The starting design was an 85-residue minibinder, mostly helical, modelled with one short strand paired against a strand of its target, a PqqD family protein from Parvimonas.

Target sequence: MNDIAFIKPQSFLSWQILEDRVIIKNEKDQSYFEFKDTGFEIIRMILCEEVNIRLIVDRISKIYNVDFNVLLSDVEEFLSNLIKDKLVYI

Starting binder sequence: MSEKLKELRERLEEASGNSSKKITYEELAELAEAFAPVNGEIAEIAELMAQGPEYSDEEGFPDMARLFELLAEATDEEWEEVINQ

Modelled complex:
């Protein structure tokens, strides 16, 4: 597990950060993703800051008062899906 | 049609951070057209979306984000009306 690399949005995305969600548009295929709740918090960090997986898990665990190690596997799965969907890269 | 709309609703209603699903411009246009009889603001967006996916490249993107907000505000009754038409 290499968790110190920064997670970056793909260059072909456009997005709008709303009050309670983020809408992402893939400019290559004109498709959309909506992120709410925990996904909203994670995506907002990635779009607005330079973050790695450990920082993401640390921040989310404090928001929801959840153990770091329990949350880590869920966040890794979420990020893996973002990579599969061509939204982010490491 | 109603099965497709049910499936689209499920994609939009996924609440966990692990479950956001891709929705294409065409799928959003189908939802907007289906909601047009029950929501006038969505009806206006649907008419603009009929121009094609290039509409969303410029001033249309805020309307696309507004469509997501409006769909999230739709009641169970409105969804049932849309799905069963």
């Amino acid at each position: 597990m290499n968790d110190i690399a920064f997670i970056k949005p793909q260059s072909f995305l456009s997005w709008q950060i709303l009050e309670d969600r983020v809408i992402i548009k893939n400019e290559k295929d004109q498709s959309y993703f909506e992120f709410k709740d925990t996904g909203f918090e994670i995506i907002r960090m990635i779009l607005c800051e330079e973050v790695n997986i450990r920082l993401i898990v640390d921040r989310i665990s404090k928001i929801y008062n959840v153990d770091f190690n329990v949350l880590l596997s869920d966040v890794e799965e979420f990020l893996s899906n973002l990579i599969k969907d061509k939204l982010v890269y490491i | 049609m109603s099965e497709k709309l049910k499936e689209l609703r499920e994609r939009l209603e996924e609440a966990s951070g692990n479950s956001s699903k891709k929705i294409t411009y065409e799928e959003l246009a189908e939802l907007a057209e289906a909601f047009a009889p029950v929501n006038g603001e969505i009806a206006e967006i649907a008419e603009l979306m009929a121009q094609g996916p290039e509409y969303s490249d410029e001033e249309g993107f805020p309307d696309m984000a507004r469509l997501f907000e409006l769909l999230a505000e739709a009641t169970d009754e409105e969804w049932e009306e849309v799905i069963n038409q």

Binder Ile23 paired its backbone with target Tyr32, while binder Tyr25, Leu28, Phe61, Met64 and Phe68 gathered around that tyrosine. Binder Lys22 and Asp57 formed salt bridges with target Asp29 and Lys25, respectively. All structures and effects on binding described here are a prediction model's presumably sensible guesses, and none was measured.

The first variant put alanine in place of Lys21, a binder strand residue that only grazed target Tyr32 and Phe33. Predicted binding was improved, and this became the parent sequence. The binder shifted, Ala21 formed a backbone hydrogen bond with target Glu34, and binder Tyr25, Met49 and Met64 settled against target Gln30, Tyr32 and Ile23, respectively. Shedding a long side chain may have let the strands pair further, offsetting the lost salt bridge to target Asp29.

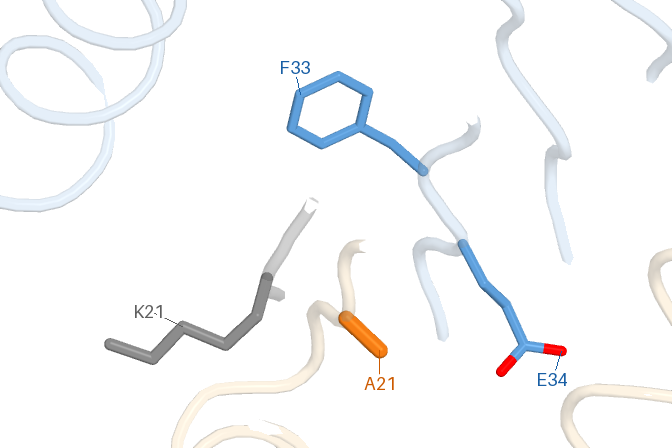
Alanine (orange) in place of Lys21 (gray), with target Phe33 and Glu34 in blue. In every panel, a dashed line is a polar contact in that particular model; only those that persist from model to model count as bonds in the text.

Alanine in place of Asp57 removed a helical carboxylate that bridged to target Lys25 but lay near the like-charged target Glu27. The predicted effect was strongly negative. Ala57 hardly reached either residue, and the binder moved, undoing the new packing by its Tyr25, Met49 and Met64. This variant alone could not separate the lost charge from the rearrangement.

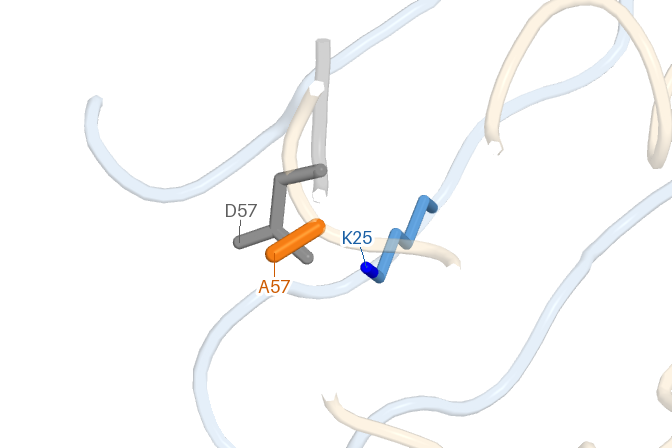
Alanine in place of Asp57 beside target Lys25, with the old binder overlaid on the new pose.

Phenylalanine in place of Tyr25 took the hydroxyl from a helix residue resting on target Gln30. The variant badly underperformed in silico. In a shifted pose, the ring only brushed target Gln30 and Tyr32, suggesting that the hydroxyl had helped to seat it.

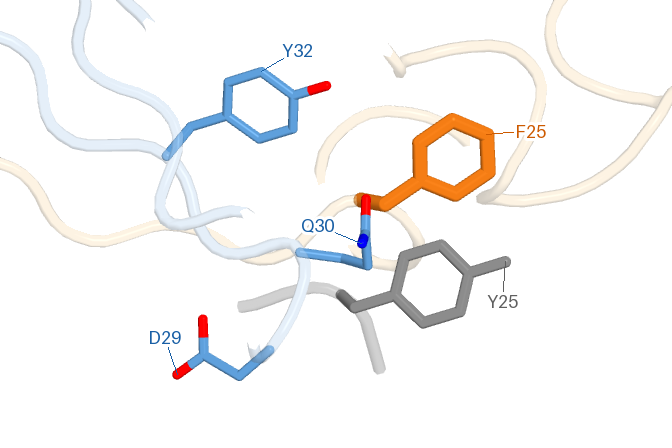
Phenylalanine in place of Tyr25, with target Asp29, Gln30 and Tyr32.

In the same helix, lysine in place of Leu28 changed a side chain that lay against target Tyr32. This was predicted to be highly damaging. No reliable pose emerged, perhaps because burying a charge beside the aromatic ring was costly.

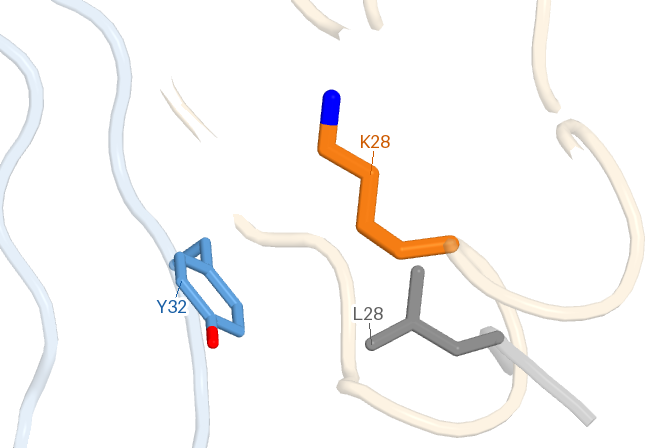
Lysine in place of Leu28, with target Tyr32.

Isoleucine in place of Leu28 presented target Tyr32 with an isomer of its former partner. Predicted binding was greatly reduced. The binder shifted and Ile28 found no stable contact. Hydrophobicity alone seemed insufficient, since a side chain branching nearer the backbone may not reach the ring.

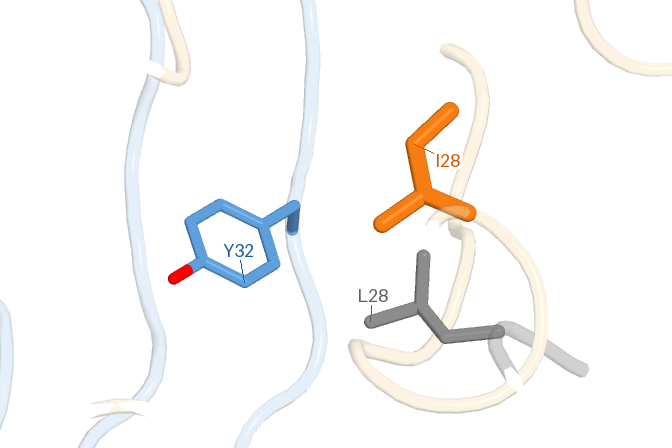
Isoleucine in place of Leu28, with target Tyr32.

Tryptophan in place of Phe61 enlarged a ring that spanned target Ser14, Trp15, Gln16, Ile23 and Lys25 from the binder's fourth helix. The predicted effect was negative. Trp61 kept those contacts, reached target Tyr32 and hydrogen-bonded to target Ser14, but binder Met64 and Ala65 left target Ile23. The larger ring probably displaced its neighbours.

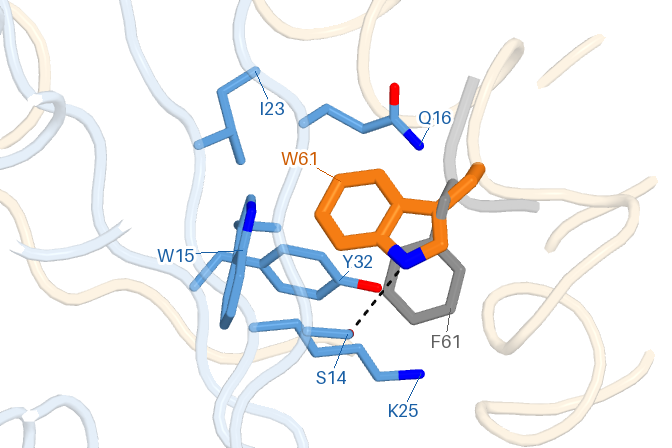
Tryptophan in place of Phe61 near target Ser14, Trp15, Gln16 and Tyr32, with the old binder overlaid on the new pose.

Valine in place of Thr24 exchanged a hydroxyl for a methyl in a loop residue that skimmed target Ser31. The mutation was predicted to be severely deleterious. Val24 packed against that serine, but binder Tyr25, Met49 and Met64 lost contacts. Threonine often caps the start of a helix, and may have done so here.

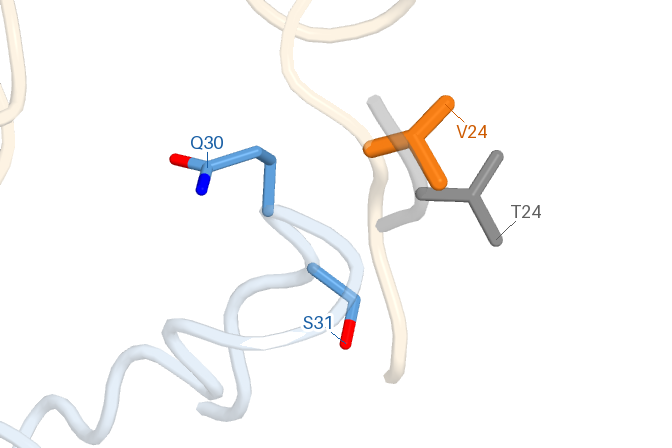
Valine in place of Thr24, with target Gln30 and Ser31.

Lysine in place of Phe68 altered a helix position covering target Ile23, Tyr32, Phe33 and Glu34. Predicted binding was sharply reduced. Lys68 retained only the glutamate, forming a salt bridge that apparently could not repay the lost hydrophobic packing.

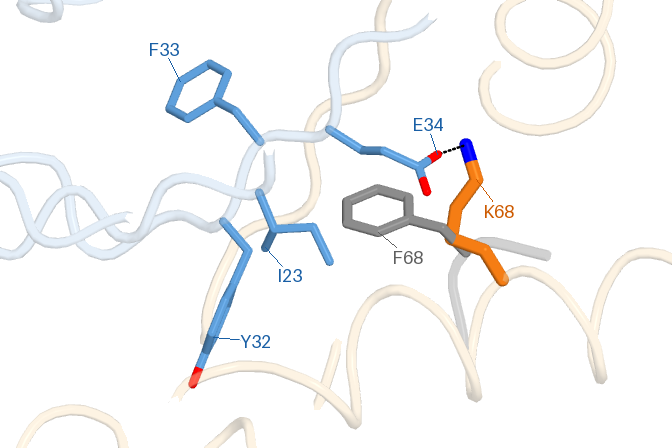
Lysine in place of Phe68, with target Ile23, Tyr32, Phe33 and Glu34.

Glutamate in place of Leu28 brought a negative charge to the contact with target Tyr32. This variant underperformed by a wide margin in silico, yielding no dependable pose. With both charges disfavored, the site appeared to need a nonpolar side chain.

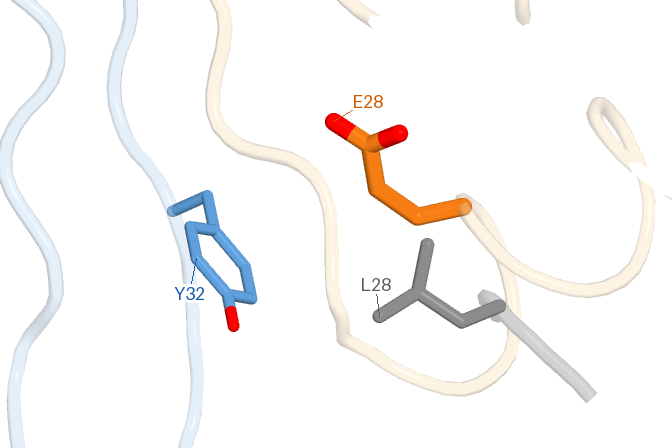
Glutamate in place of Leu28, with target Tyr32.

Asparagine in place of Phe68 set a small amide where the ring had covered target Ile23 and Tyr32 through Glu34. Predicted binding was reduced, though less than with lysine. Asn68 touched and hydrogen-bonded to target Glu34 alone, so a polar contact again seemed a poor trade for the ring.

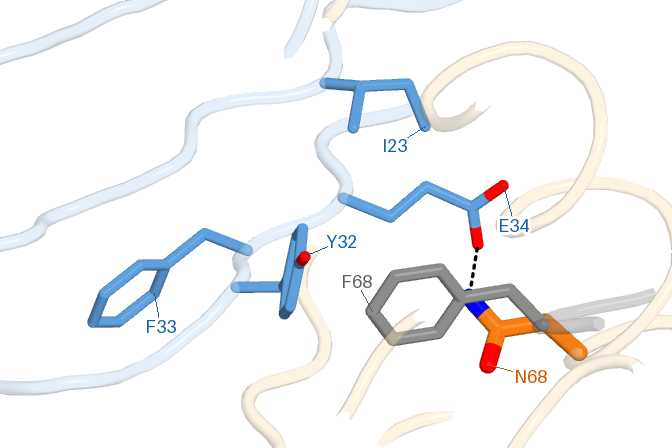
Asparagine in place of Phe68, with target Ile23, Tyr32, Phe33 and Glu34.

Glycine in place of Asp57 deleted the side chain that paired with target Lys25 near target Glu27. Predicted binding was essentially unchanged, and the parent sequence stayed. Gly57 made no lasting contact, while the remaining interface held. The salt bridge therefore looked dispensable, and alanine's penalty more likely reflected its altered pose.

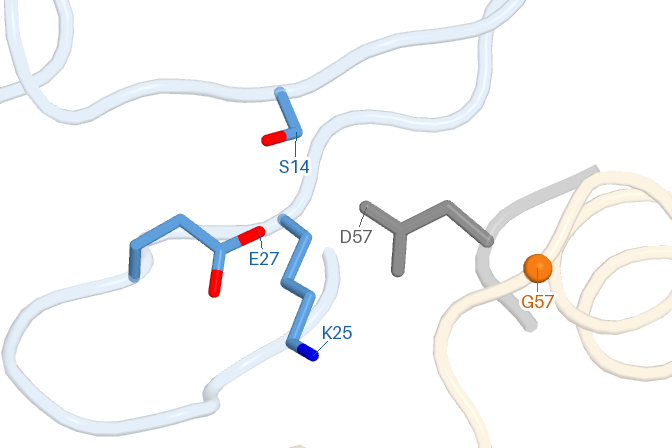
Glycine in place of Asp57, with target Ser14, Lys25 and Glu27.

Proline in place of Ser20 changed a loop residue lying on target Phe35. The variant outperformed the parent sequence in silico and replaced it. Pro20 kept that contact and added target Phe33 and Leu82. Its nonpolar ring plausibly suited this hydrophobic patch, though a change in the loop's preferred shape could also have contributed.

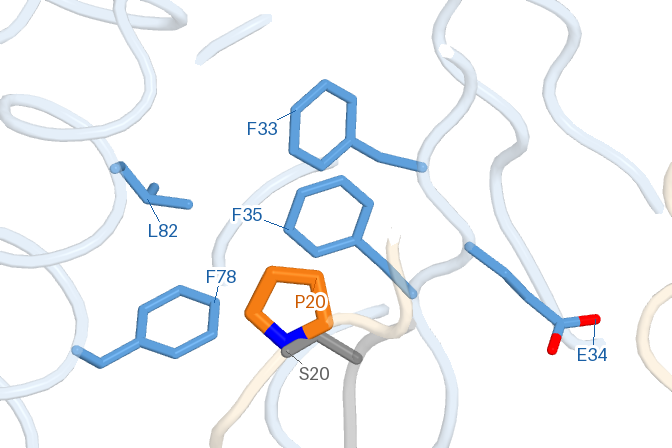
Proline in place of Ser20, with target Phe33, Phe35, Phe78 and Leu82.

Phenylalanine in place of Met49 put a rigid ring at a helix position touching target Tyr32. The predicted effect was strongly negative. Phe49 had no consistent target partner, and binder Tyr25, Met64 and Phe68 each lost packing. Flexible methionine probably reached where the ring could not.

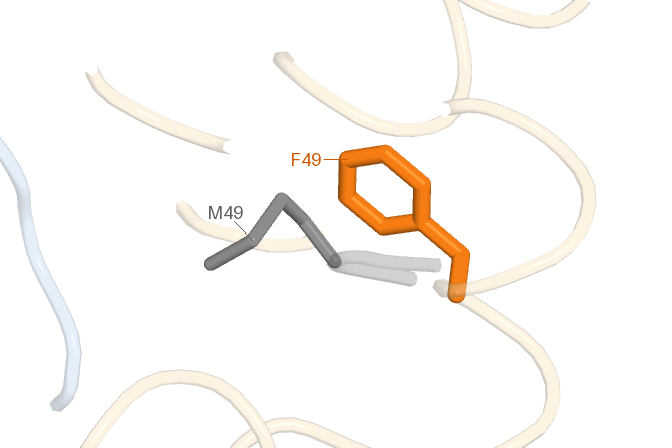
Phenylalanine in place of Met49, with the old binder overlaid on the new pose and no target residue near enough to draw.

Glycine in place of Pro20 removed the ring contacting target Phe33, Phe35 and Leu82. This was predicted to be roughly neutral, and proline was retained. Gly20 only grazed target Glu34 and Phe35, while binder Ser56 gained a hydrogen bond to target Lys25. Packing alone thus seemed not to explain proline's advantage over serine; both proline and glycine may accommodate the loop's bend.

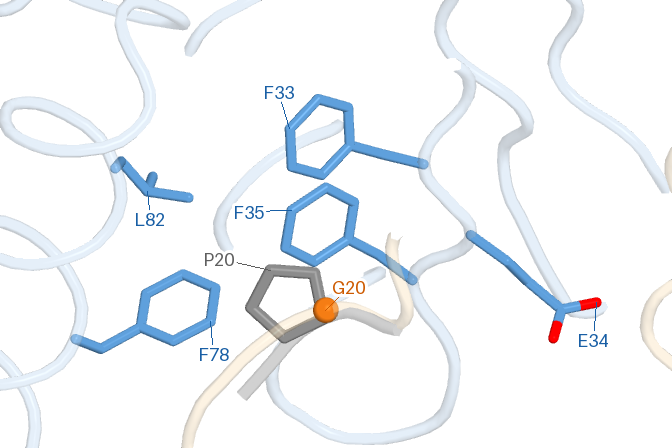
Glycine in place of Pro20, with target Phe33, Glu34, Phe35 and Leu82.

Tryptophan in place of Tyr25 enlarged the aromatic side chain that leaned on target Gln30. Predicted binding was greatly reduced. Trp25 made a backbone hydrogen bond to that glutamine and lay against target Tyr32, but binder Met49, Met64 and Phe68 each lost a contact. Neither tryptophan nor phenylalanine preserved the packing on target Gln30, suggesting that tyrosine's shape and hydroxyl suited this spot.

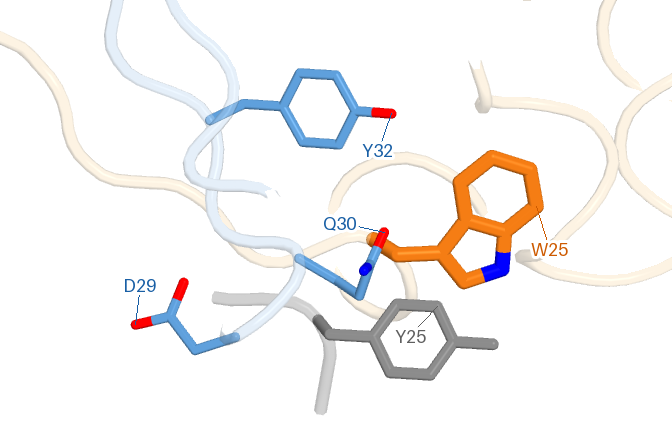
Tryptophan in place of Tyr25, with target Asp29, Gln30 and Tyr32.

Aspartate in place of Gly17 added a side chain to a loop residue whose backbone hydrogen-bonded to target Gly39. The mutation was predicted to be tolerated, but was not carried forward. Asp17 lost that bond and approached the like-charged target Asp37, with new packing against target Thr38 perhaps compensating.

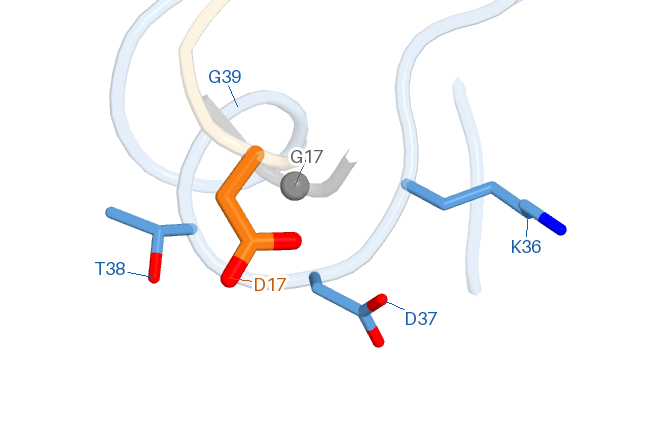
Aspartate in place of Gly17, with target Lys36, Asp37, Thr38 and Gly39.

Phenylalanine in place of Leu28 made this neighbour of target Tyr32 aromatic. Predicted binding was about the same, so leucine stayed. Phe28 still met the tyrosine, although binder Met64 lost target Ile23. The position seemed to accept hydrophobic side chains that could reach the ring.

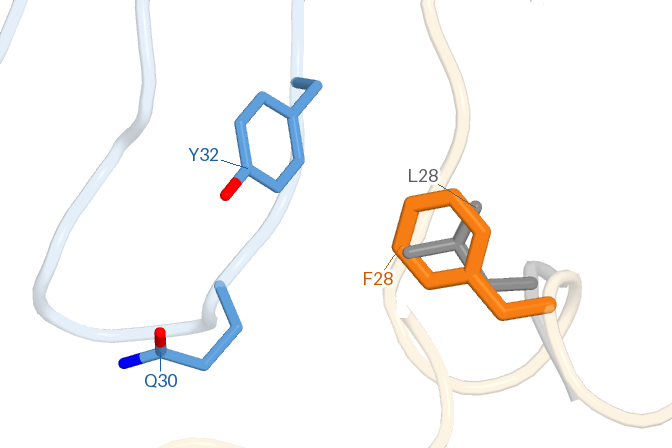
Phenylalanine in place of Leu28, with target Gln30 and Tyr32.

Isoleucine in place of Phe68 put a branched aliphatic group where the ring met target Ile23, Tyr32, Phe33 and Glu34. This was predicted to be very damaging. Ile68 missed target Phe33, and binder Tyr25, Met49 and Met64 lost packing. A broad, flat ring seemed to matter, although the local contacts did not explain why asparagine had cost less.

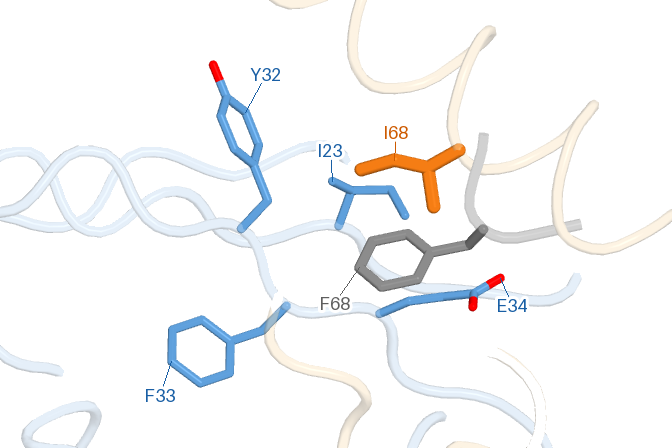
Isoleucine in place of Phe68, with target Ile23, Tyr32, Phe33 and Glu34.

Phenylalanine in place of the binder's Ile23 enlarged the strand residue whose backbone paired with target Tyr32. The variant underperformed in silico. The backbone bond survived, but binder Tyr25 moved from target Gln30 to Tyr32, and binder Met49 and Met64 lost contacts. The added bulk may have disturbed the binder's own packing.

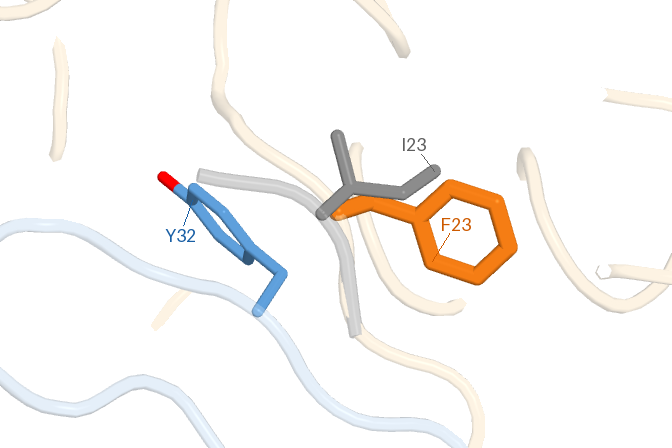
Phenylalanine in place of binder Ile23, with target Tyr32.

The best design overall carried proline in place of Ser20 and alanine in place of Lys21. It far outperformed the starting design in silico, with a confidently predicted interface.

Final binder sequence: MSEKLKELRERLEEASGNSPAKITYEELAELAEAFAPVNGEIAEIAELMAQGPEYSDEEGFPDMARLFELLAEATDEEWEEVINQ

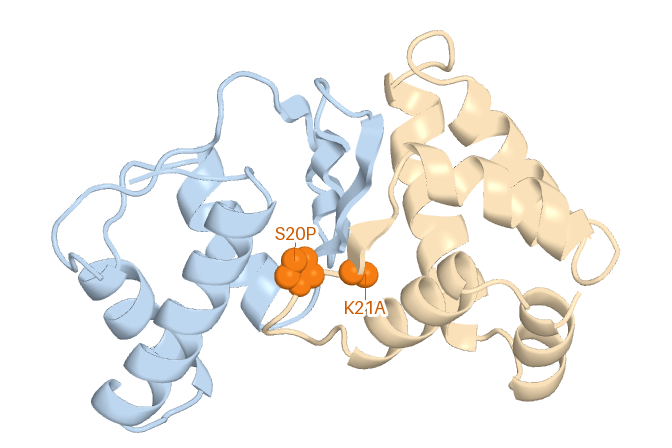
The final complex, with the target pale blue, the binder pale orange and the side chains of binder Pro20 and Ala21 as orange spheres.

Against this target, the predictions favored backbone pairing from binder positions 21 and 23 to target Glu34 and Tyr32, with a small alanine at 21, isoleucine at 23 and proline or glycine at 20. Around target Tyr32 and Ile23, they favored closely fitted hydrophobic binder residues: leucine or phenylalanine at 28, methionine at 49 and phenylalanine at 61 and 68, alongside the untested Met64. Binder Thr24 and Tyr25 were best left with their hydroxyls, whereas the salt bridge from position 57 could be given up with glycine, though not with alanine. The changes to avoid were charged or polar groups in place of the hydrophobic contacts, isoleucine at 28 or 68, and extra bulk at 23, 25, 49 or 61.